User: The target is a bacterial nuclear transport factor 2 family protein.

Target sequence: MASAVDLWHQCVENASLNPEMMTEDVVFHSPYVYTPIKGKINVSRYLEAAGMVFLNSNFRYIEEIIGDKQACLVFEVTINDLYVNGVDYLIWNDQQKLTEIRVFIRPFEALNEIKKFMVKYL

Starting nanobody, numbered sequentially: EVQLVESGGRLVRTGGSLRLSCAASGFTFSSRAMGWFRQAPGKEREVVAAISAPFGITWHADFVKGRFTISRDNAKNTVYLQMNSLKPEDTAVYYCAARRGRFFPPSIRYWGQGTQVTVSS

The two are predicted to dock like this:
């Protein structure tokens, strides 16, 4: 059984989603608004949109802290000379399926710029 | 083997319109993000537009926003670039590309041979 973190990295590397990597009732918390995105289809669409933001970028994970059923994957990327630093916080169940995803982004300038594209998918 | 064949490039006048096509084979087209790039003489290749899979989310570079539109037809394994309000600075060889990954450098994408677009005054 592939680990949730391995499946996540595969999704990020291949720019494609594996719908079996998430539960039907998965919840995604964006860094932009309070209201979470719920459900596999809605979350998948949002994550696909997020991938388009990092199109043709040097996105990379620089540190990973992996627990039993949760992980923090710290990333860096530069978009249009704007430094972006964030955390993908993943939570999964006993079947290695993601149940919750939270994303944090710094600095504020990066958050604000990325929001311009992402707001229509919230 | 992966093949990408661009077509539709030609000479057009400033303000004109043109549609580029890219026929793809050798991979599962409907699950692969596609993009259009261009290269003017003496310049680096630059991304013009991209379209994701499976939801078909589009992205366009600021310098073509409102003028160019990327689209795809998964039944025909074809990606398109509709180019309106063409300007002389749009003159370039246009390349279709299939993404190998979301964050990979351009050197590891699959590329077509390119199609020349020339915009006259």
């Amino acid at each position: 059984m592939a680990s949730a973190v391995d499946l996540w990295h595969q999704c990020v590397e291949n720019a494609s989603l594996n719908p079996e990597m998430m539960t039907e009732d998965v919840v995604f918390h964006s860094p932009y608004v309070y209201t979470p995105i719920k459900g596999k289809i809605n979350v998948s669409r949002y994550l696909e949109a997020a991938g388009m933001v990092f199109l043709n970028s040097n996105f990379r994970y620089i540190e990973e802290i992996i627990g039993d059923k949760q992980a923090c994957l710290v990333f860096e990327v530069t978009i249009n000379d704007l430094y972006v630093n964030g955390v993908d916080y993943l939570i999964w169940n006993d079947q290695q399926k993601l149940t919750e995803i939270r994303v944090f982004i710094r600095p504020f300038e990066a958050l604000n710029e990325i929001k311009k594209f992402m707001v229509k998918y919230l | 083997e992966v093949q990408l064949v661009e077509s539709g490039g030609r000479l057009v006048r400033t303000g004109g319109s043109l549609r580029l096509s890219c026929a793809a084979s050798g991979f599962t087209f409907s699950s692969r993000a596609m993009g259009w790039f261009r290269q003017a003489p003496g310049k680096e290749r630059e991304v013009v537009a991209a379209i994701s899979a499976p939801f078909g989310i589009t992205w366009h570079a600021d310098f073509v926003k409102g003028r160019f539109t990327i689209s795809r037809d998964n039944a025909k394994n074809t990606v398109y670039l509709q180019m309106n309000s063409l300007k002389p600075e749009d003159t370039a060889v246009y390349y279709c590309a299939a993404r190998r990954g979301r964050f990979f450098p351009p050197s590891i994408r699959y590329w077509g041979q390119g199609t020349q677009v020339t915009v006259s005054s």

Expert: Every structure and binding outcome here is predicted rather than measured.

User: Binder Ala53, in CDR2, grazes target Ala15 and Glu48. If we make A53L, do we lose affinity?

Expert: Yes, predicted affinity falls. Leu53 makes a backbone hydrogen bond to Glu48, but binder Arg102 loses target Gly51, and binder Phe103 loses target Phe59. The extra bulk may unsettle CDR3.

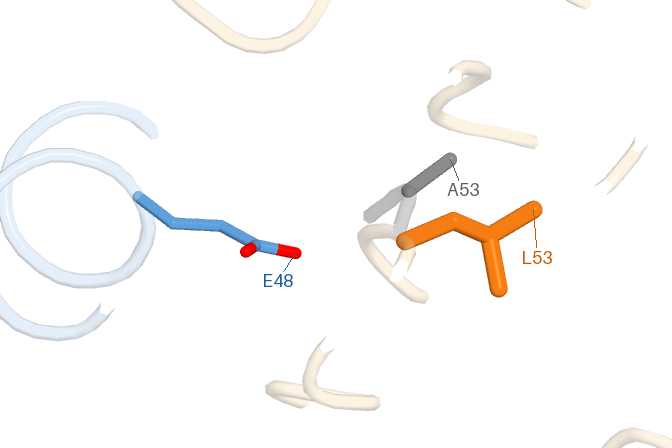
A53L beside target Glu48, with the old side chain gray, the new one orange and the target blue. Each close-up shows one of several predicted models, with close polar atoms joined by dashes; the text follows the consensus of the predictions, so the two can differ.

User: Binder Phe104, in CDR3, has no lasting target contact. Does F104M improve the fit?

Expert: No, modelled binding worsens. No reliable binding arrangement emerges, so contacts cannot explain the loss.

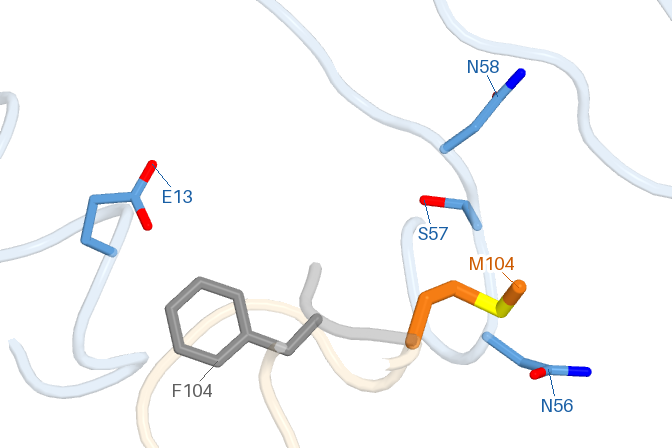
F104M with target Glu13, Asn56, Ser57 and Asn58.

User: My colleague thinks pairing A53L with F104W, at those two scarcely engaged positions, weakens binding. Is that true?

Expert: Yes, the predictions agree. Leu53 again bonds to target Glu48, and Trp104 forms a backbone-to-backbone hydrogen bond with target Ser57. A53L hurts alone, so the tryptophan's share is unclear.

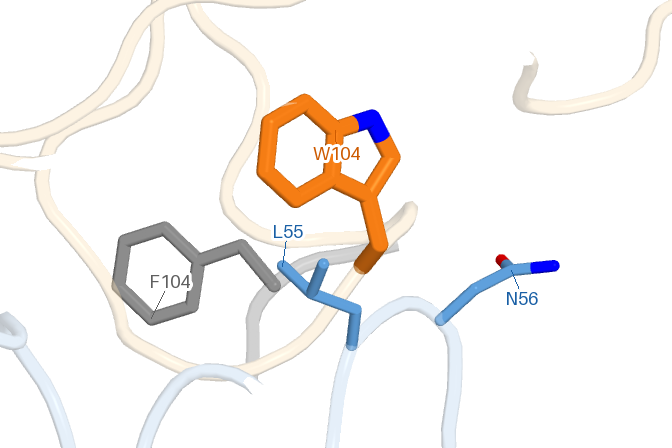
F104W near target Leu55 and Asn56, with the old binder laid onto the new pose.

User: Binder Ala33, in CDR1, has no consistent partner. Which way does A33I move binding?

Expert: Upward: predicted binding improves, making this design the running best. Ile33 packs against target Ala15 and Met52, probably filling space that alanine leaves empty. Binder Ala53 gains a backbone hydrogen bond to target Glu48, while binder Ala50 loses target Leu55.

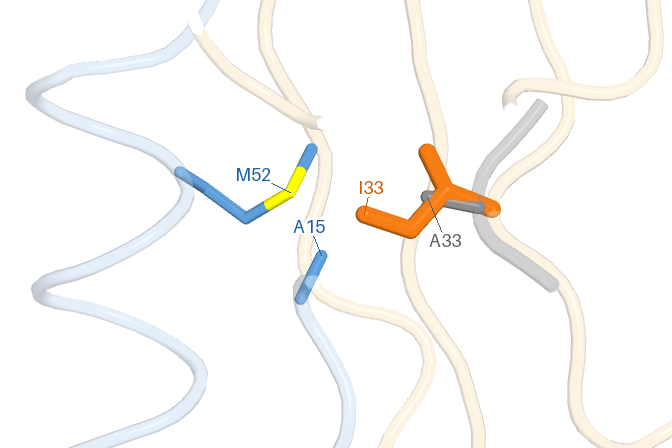
A33I with target Ala15 and Met52.

User: Binder Arg99, in CDR3, rests against target Leu55 and hydrogen-bonds to Asn56. Does R99S enhance affinity over the running best?

Expert: Yes, computed affinity is enhanced, and R99S is kept. Ser99 has no stable contact, but binder Phe103 now packs against target Leu55, and their backbones hydrogen-bond. Phe103 leaves target Val12, and binder Ala53 loses its bond. Removing the long arginine may let CDR3 settle against Leu55.

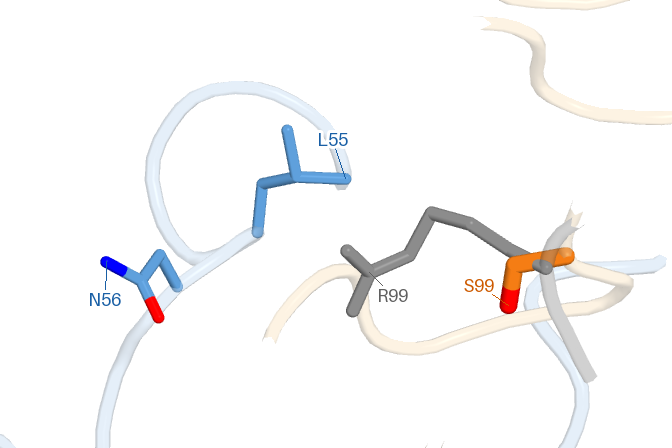
R99S with target Leu55 and Asn56.

User: Binder Ser52, in CDR2, hydrogen-bonds to target Glu48 and touches Met52. Does S52I cost affinity?

Expert: Yes, predicted affinity falls sharply, with no dependable pose. Isoleucine lacks serine's hydroxyl and probably crowds a tight spot.

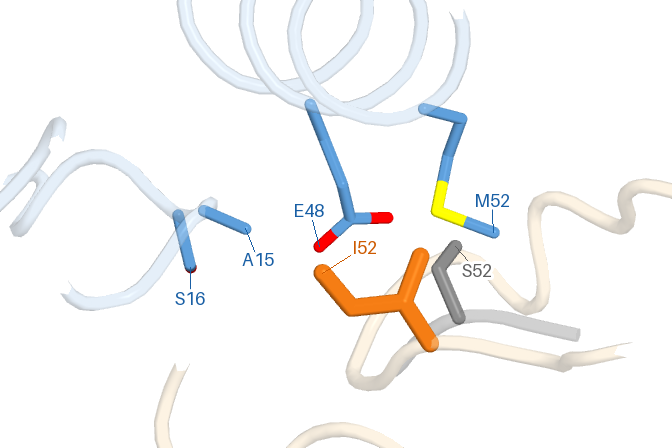
S52I with target Ala15, Ser16, Glu48 and Met52.

User: Binder Phe55, in CDR2, lies across target helix residues Ile41, Ser44, Arg45 and Glu48, with a backbone hydrogen bond to Glu48. Does F55M improve complementarity?

Expert: No, modelled binding worsens. Met55 retains Arg45, Glu48 and the bond and reaches target Tyr121, while binder Trp59 picks up target Asn56. However, Ile41 and Ser44 are lost, suggesting that a flat ring covers this helix better than a flexible chain.

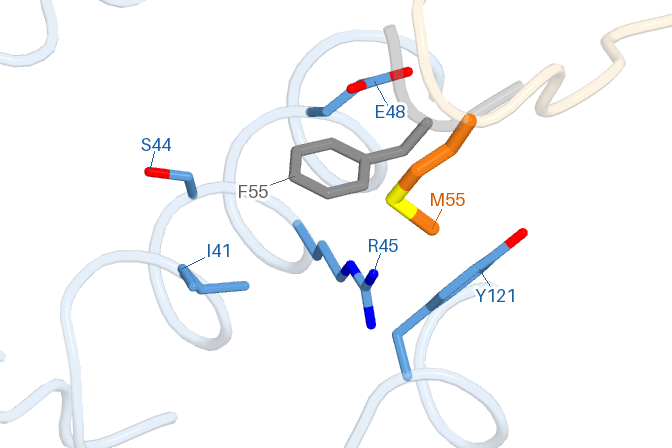
F55M with target Ile41, Ser44, Arg45, Glu48 and Tyr121.

User: My colleague expects F55E, replacing that same helix-covering ring, to bind more poorly than the running best. Does it?

Expert: Yes, far more poorly in the prediction, which finds no convincing placement. Glutamate gives up the ring's nonpolar surface and may repel target Glu48, despite Arg45 nearby.

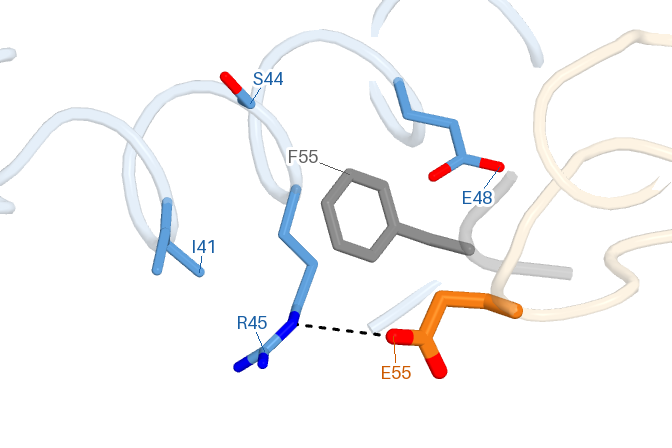
F55E with target Ile41, Ser44, Arg45 and Glu48.

User: Binder Ile57, in CDR2, contacts target Glu48, Ala49, Met52, Phe117 and Tyr121. Which way does binding go with I57V plus F55S at the neighbouring ring?

Expert: Steeply downward, as modelled, and the pose is uncertain. Both mutations shrink side chains and probably strip away packing, but their effects cannot be separated.

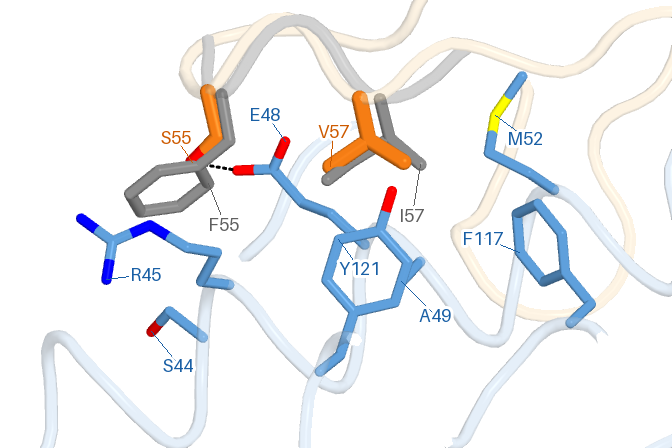
I57V and F55S with target Ser44, Arg45, Glu48, Ala49, Met52, Phe117 and Tyr121.

User: Binder Gly101, in CDR3, brushes target Asn14, Ala15 and Leu55. Does G101I enhance affinity?

Expert: No, expected affinity is diminished. Ile101 meets Ala15, but the binder shifts and its Phe103 loses the backbone bond with Leu55. The loop may need glycine's small size or flexibility.

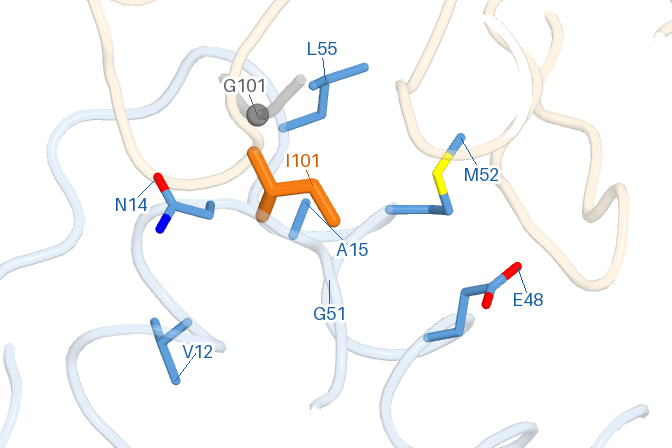
G101I with target residues including Asn14, Ala15 and Leu55.

User: In the running best, binder Ile33 touches target Leu55, and binder Phe55 covers the helix. Do we lose affinity with I33V and F55I together?

Expert: Yes, predicted affinity drops greatly. Val33 touches target Met52 instead. Ile55 keeps target Arg45, Glu48 and the backbone bond but misses Ile41 and Ser44. That echoes F55M, though either mutation could contribute.

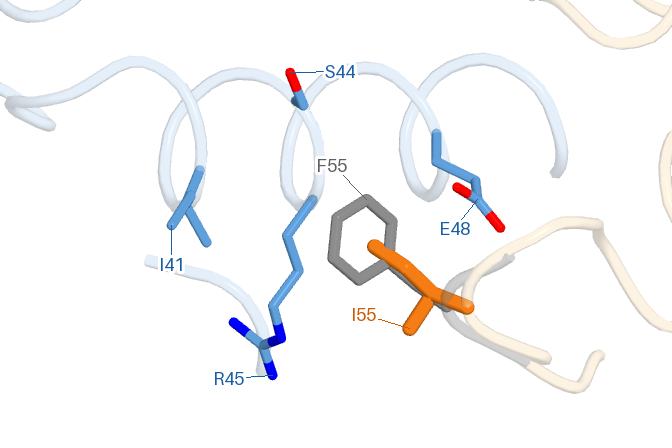
F55I with target Ile41, Ser44, Arg45 and Glu48.

User: Back at binder Ser52, against target Glu48 and Met52, does S52E improve complementarity?

Expert: No, computed binding is much worse, without a trustworthy pose. Repulsion from Glu48 is plausible, but since isoleucine also fares badly, size and the missing hydroxyl may matter too.

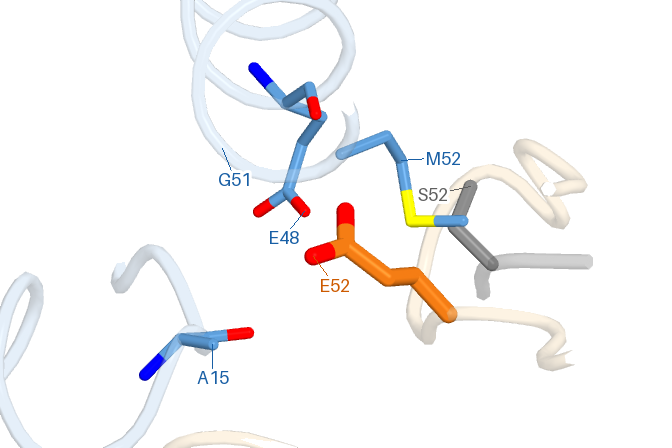
S52E with target Ala15, Glu48, Gly51 and Met52.

User: In CDR3, binder Phe104 now skims target Asn56, and binder Arg109 has no regular partner. Is my colleague right that F104T with R109D weakens binding?

Expert: No, this design is predicted to bind more strongly and becomes the running best. Thr104 packs against Asn56, while Asp109 makes no lasting contact. The smaller threonine may suit that target loop, or the charge change may help; neither is isolated.

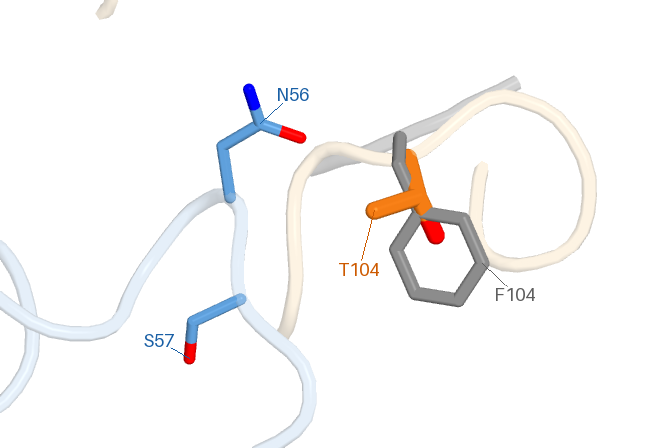
F104T with target Asn56 and Ser57.

User: Binder Trp59, in CDR2, leans on target Met52 and Leu55. In which direction does W59F move binding?

Expert: Downward: modelled binding deteriorates. The phenylalanine keeps only Leu55, so tryptophan's larger ring system probably serves to span both nonpolar side chains.

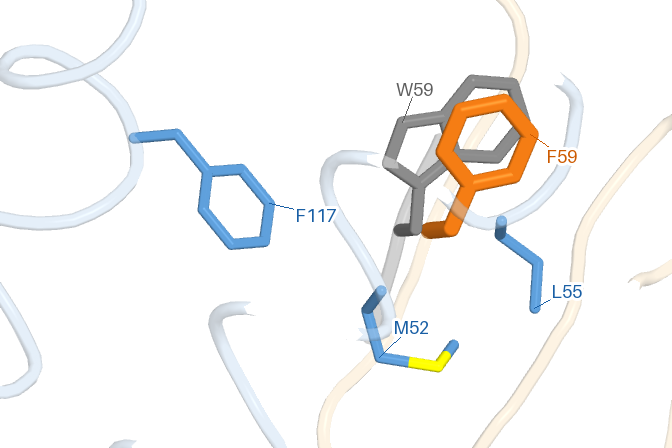
W59F with target Met52, Leu55 and Phe117.

User: Binder Phe103 holds target Leu55 through packing and a backbone bond. Does F103S enhance affinity?

Expert: No, predicted affinity is diminished. The pose moves, and Ser103 bonds backbone to backbone with target Glu13. Binder Pro106 and Ile108 gain backbone bonds to target Asn56, and Ile108 meets Leu55, but binder Val47, Ile57 and Trp59 lose target Asn56, Phe117 and Met52, respectively. The ring seems to anchor the better arrangement.

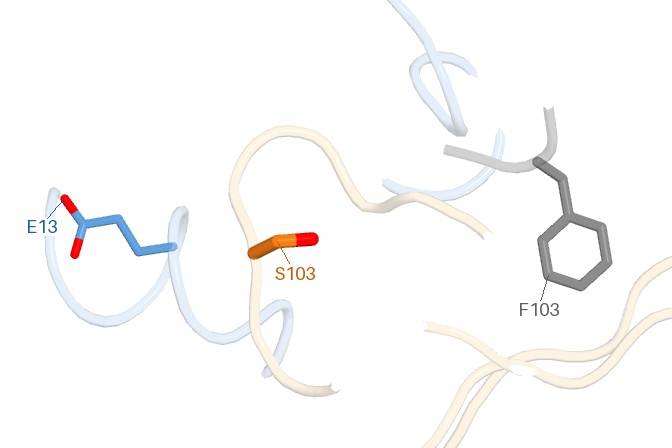
F103S near target Glu13, with the old binder laid onto the new pose.

User: Binder Ile33 now sits against target Met52 and Leu55. If we make I33L, do we lose affinity?

Expert: No, computed affinity is about the same, and Ile33 stays. Leucine reaches both residues too, suggesting that nonpolar bulk matters more here than branching.

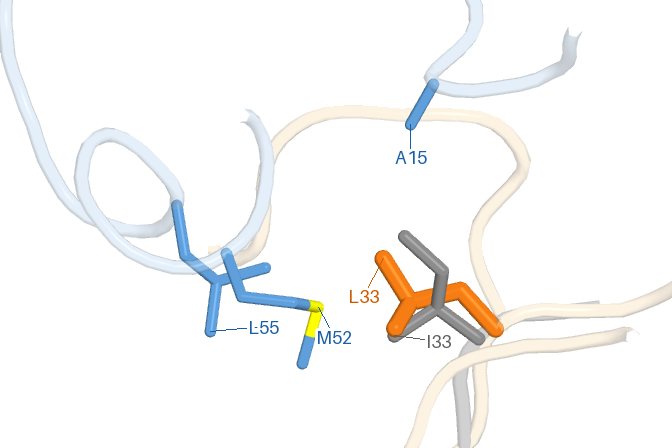
I33L with target Ala15, Met52 and Leu55.

User: Binder Pro54, in CDR2, hardly reaches target Glu48. Does P54H improve the fit?

Expert: No, predicted binding is essentially unchanged, so Pro54 stays. His54 hydrogen-bonds to Glu48 through both backbone and side chain, but binder Phe55 loses target Ile41, perhaps cancelling the gain.

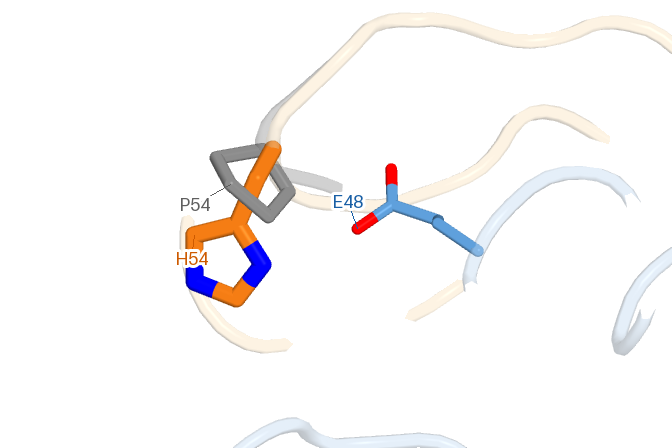
P54H with target Glu48.

User: Which design ranks highest overall?

Expert: The one carrying A33I, R99S, F104T and R109D, which is predicted to bind far better than the start, with a confidently modelled interface.

Its sequence: EVQLVESGGRLVRTGGSLRLSCAASGFTFSSRIMGWFRQAPGKEREVVAAISAPFGITWHADFVKGRFTISRDNAKNTVYLQMNSLKPEDTAVYYCAASRGRFTPPSIDYWGQGTQVTVSS

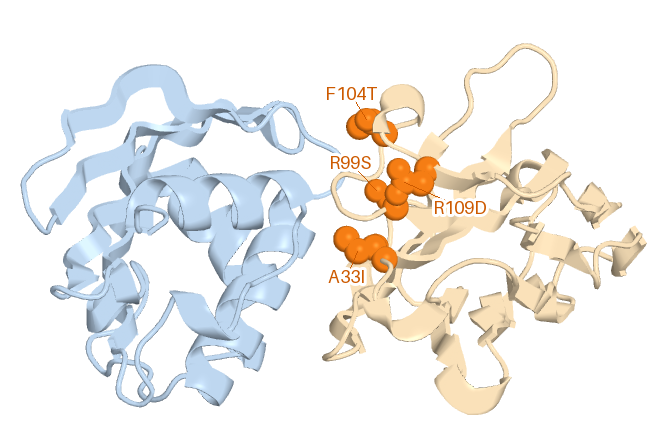
The final complex, with the target pale blue, the binder pale orange and side chains that differ from the start as orange spheres.

User: What does this target want from a binder?

Expert: The predictions favor a CDR2 fitted closely to the target's helices: small, hydrogen-bonding Ser52 at target Glu48, aromatic Phe55 over target Ile41, Ser44 and Arg45, and nonpolar Ile57 reaching target Met52, Phe117 and Tyr121. Target Met52 and Leu55 are best covered by the binder's broad Trp59 and an isoleucine or leucine at 33.

In CDR3, they favor Phe103 against target Leu55, with serine at 99 and glycine at 101 apparently leaving it room to settle. Binder Arg102 bonds to the backbone of target Phe59, and binder Thr104, favored together with Asp109, meets target Asn56.

They disfavor added bulk at binder positions 52, 53 and 101, glutamate near target Glu48, and shrinking or removing the rings at 55, 59 and 103. New hydrogen bonds bring no predicted gain in these designs when they come at the expense of the binder's Phe55, Ile57 or Trp59 packing.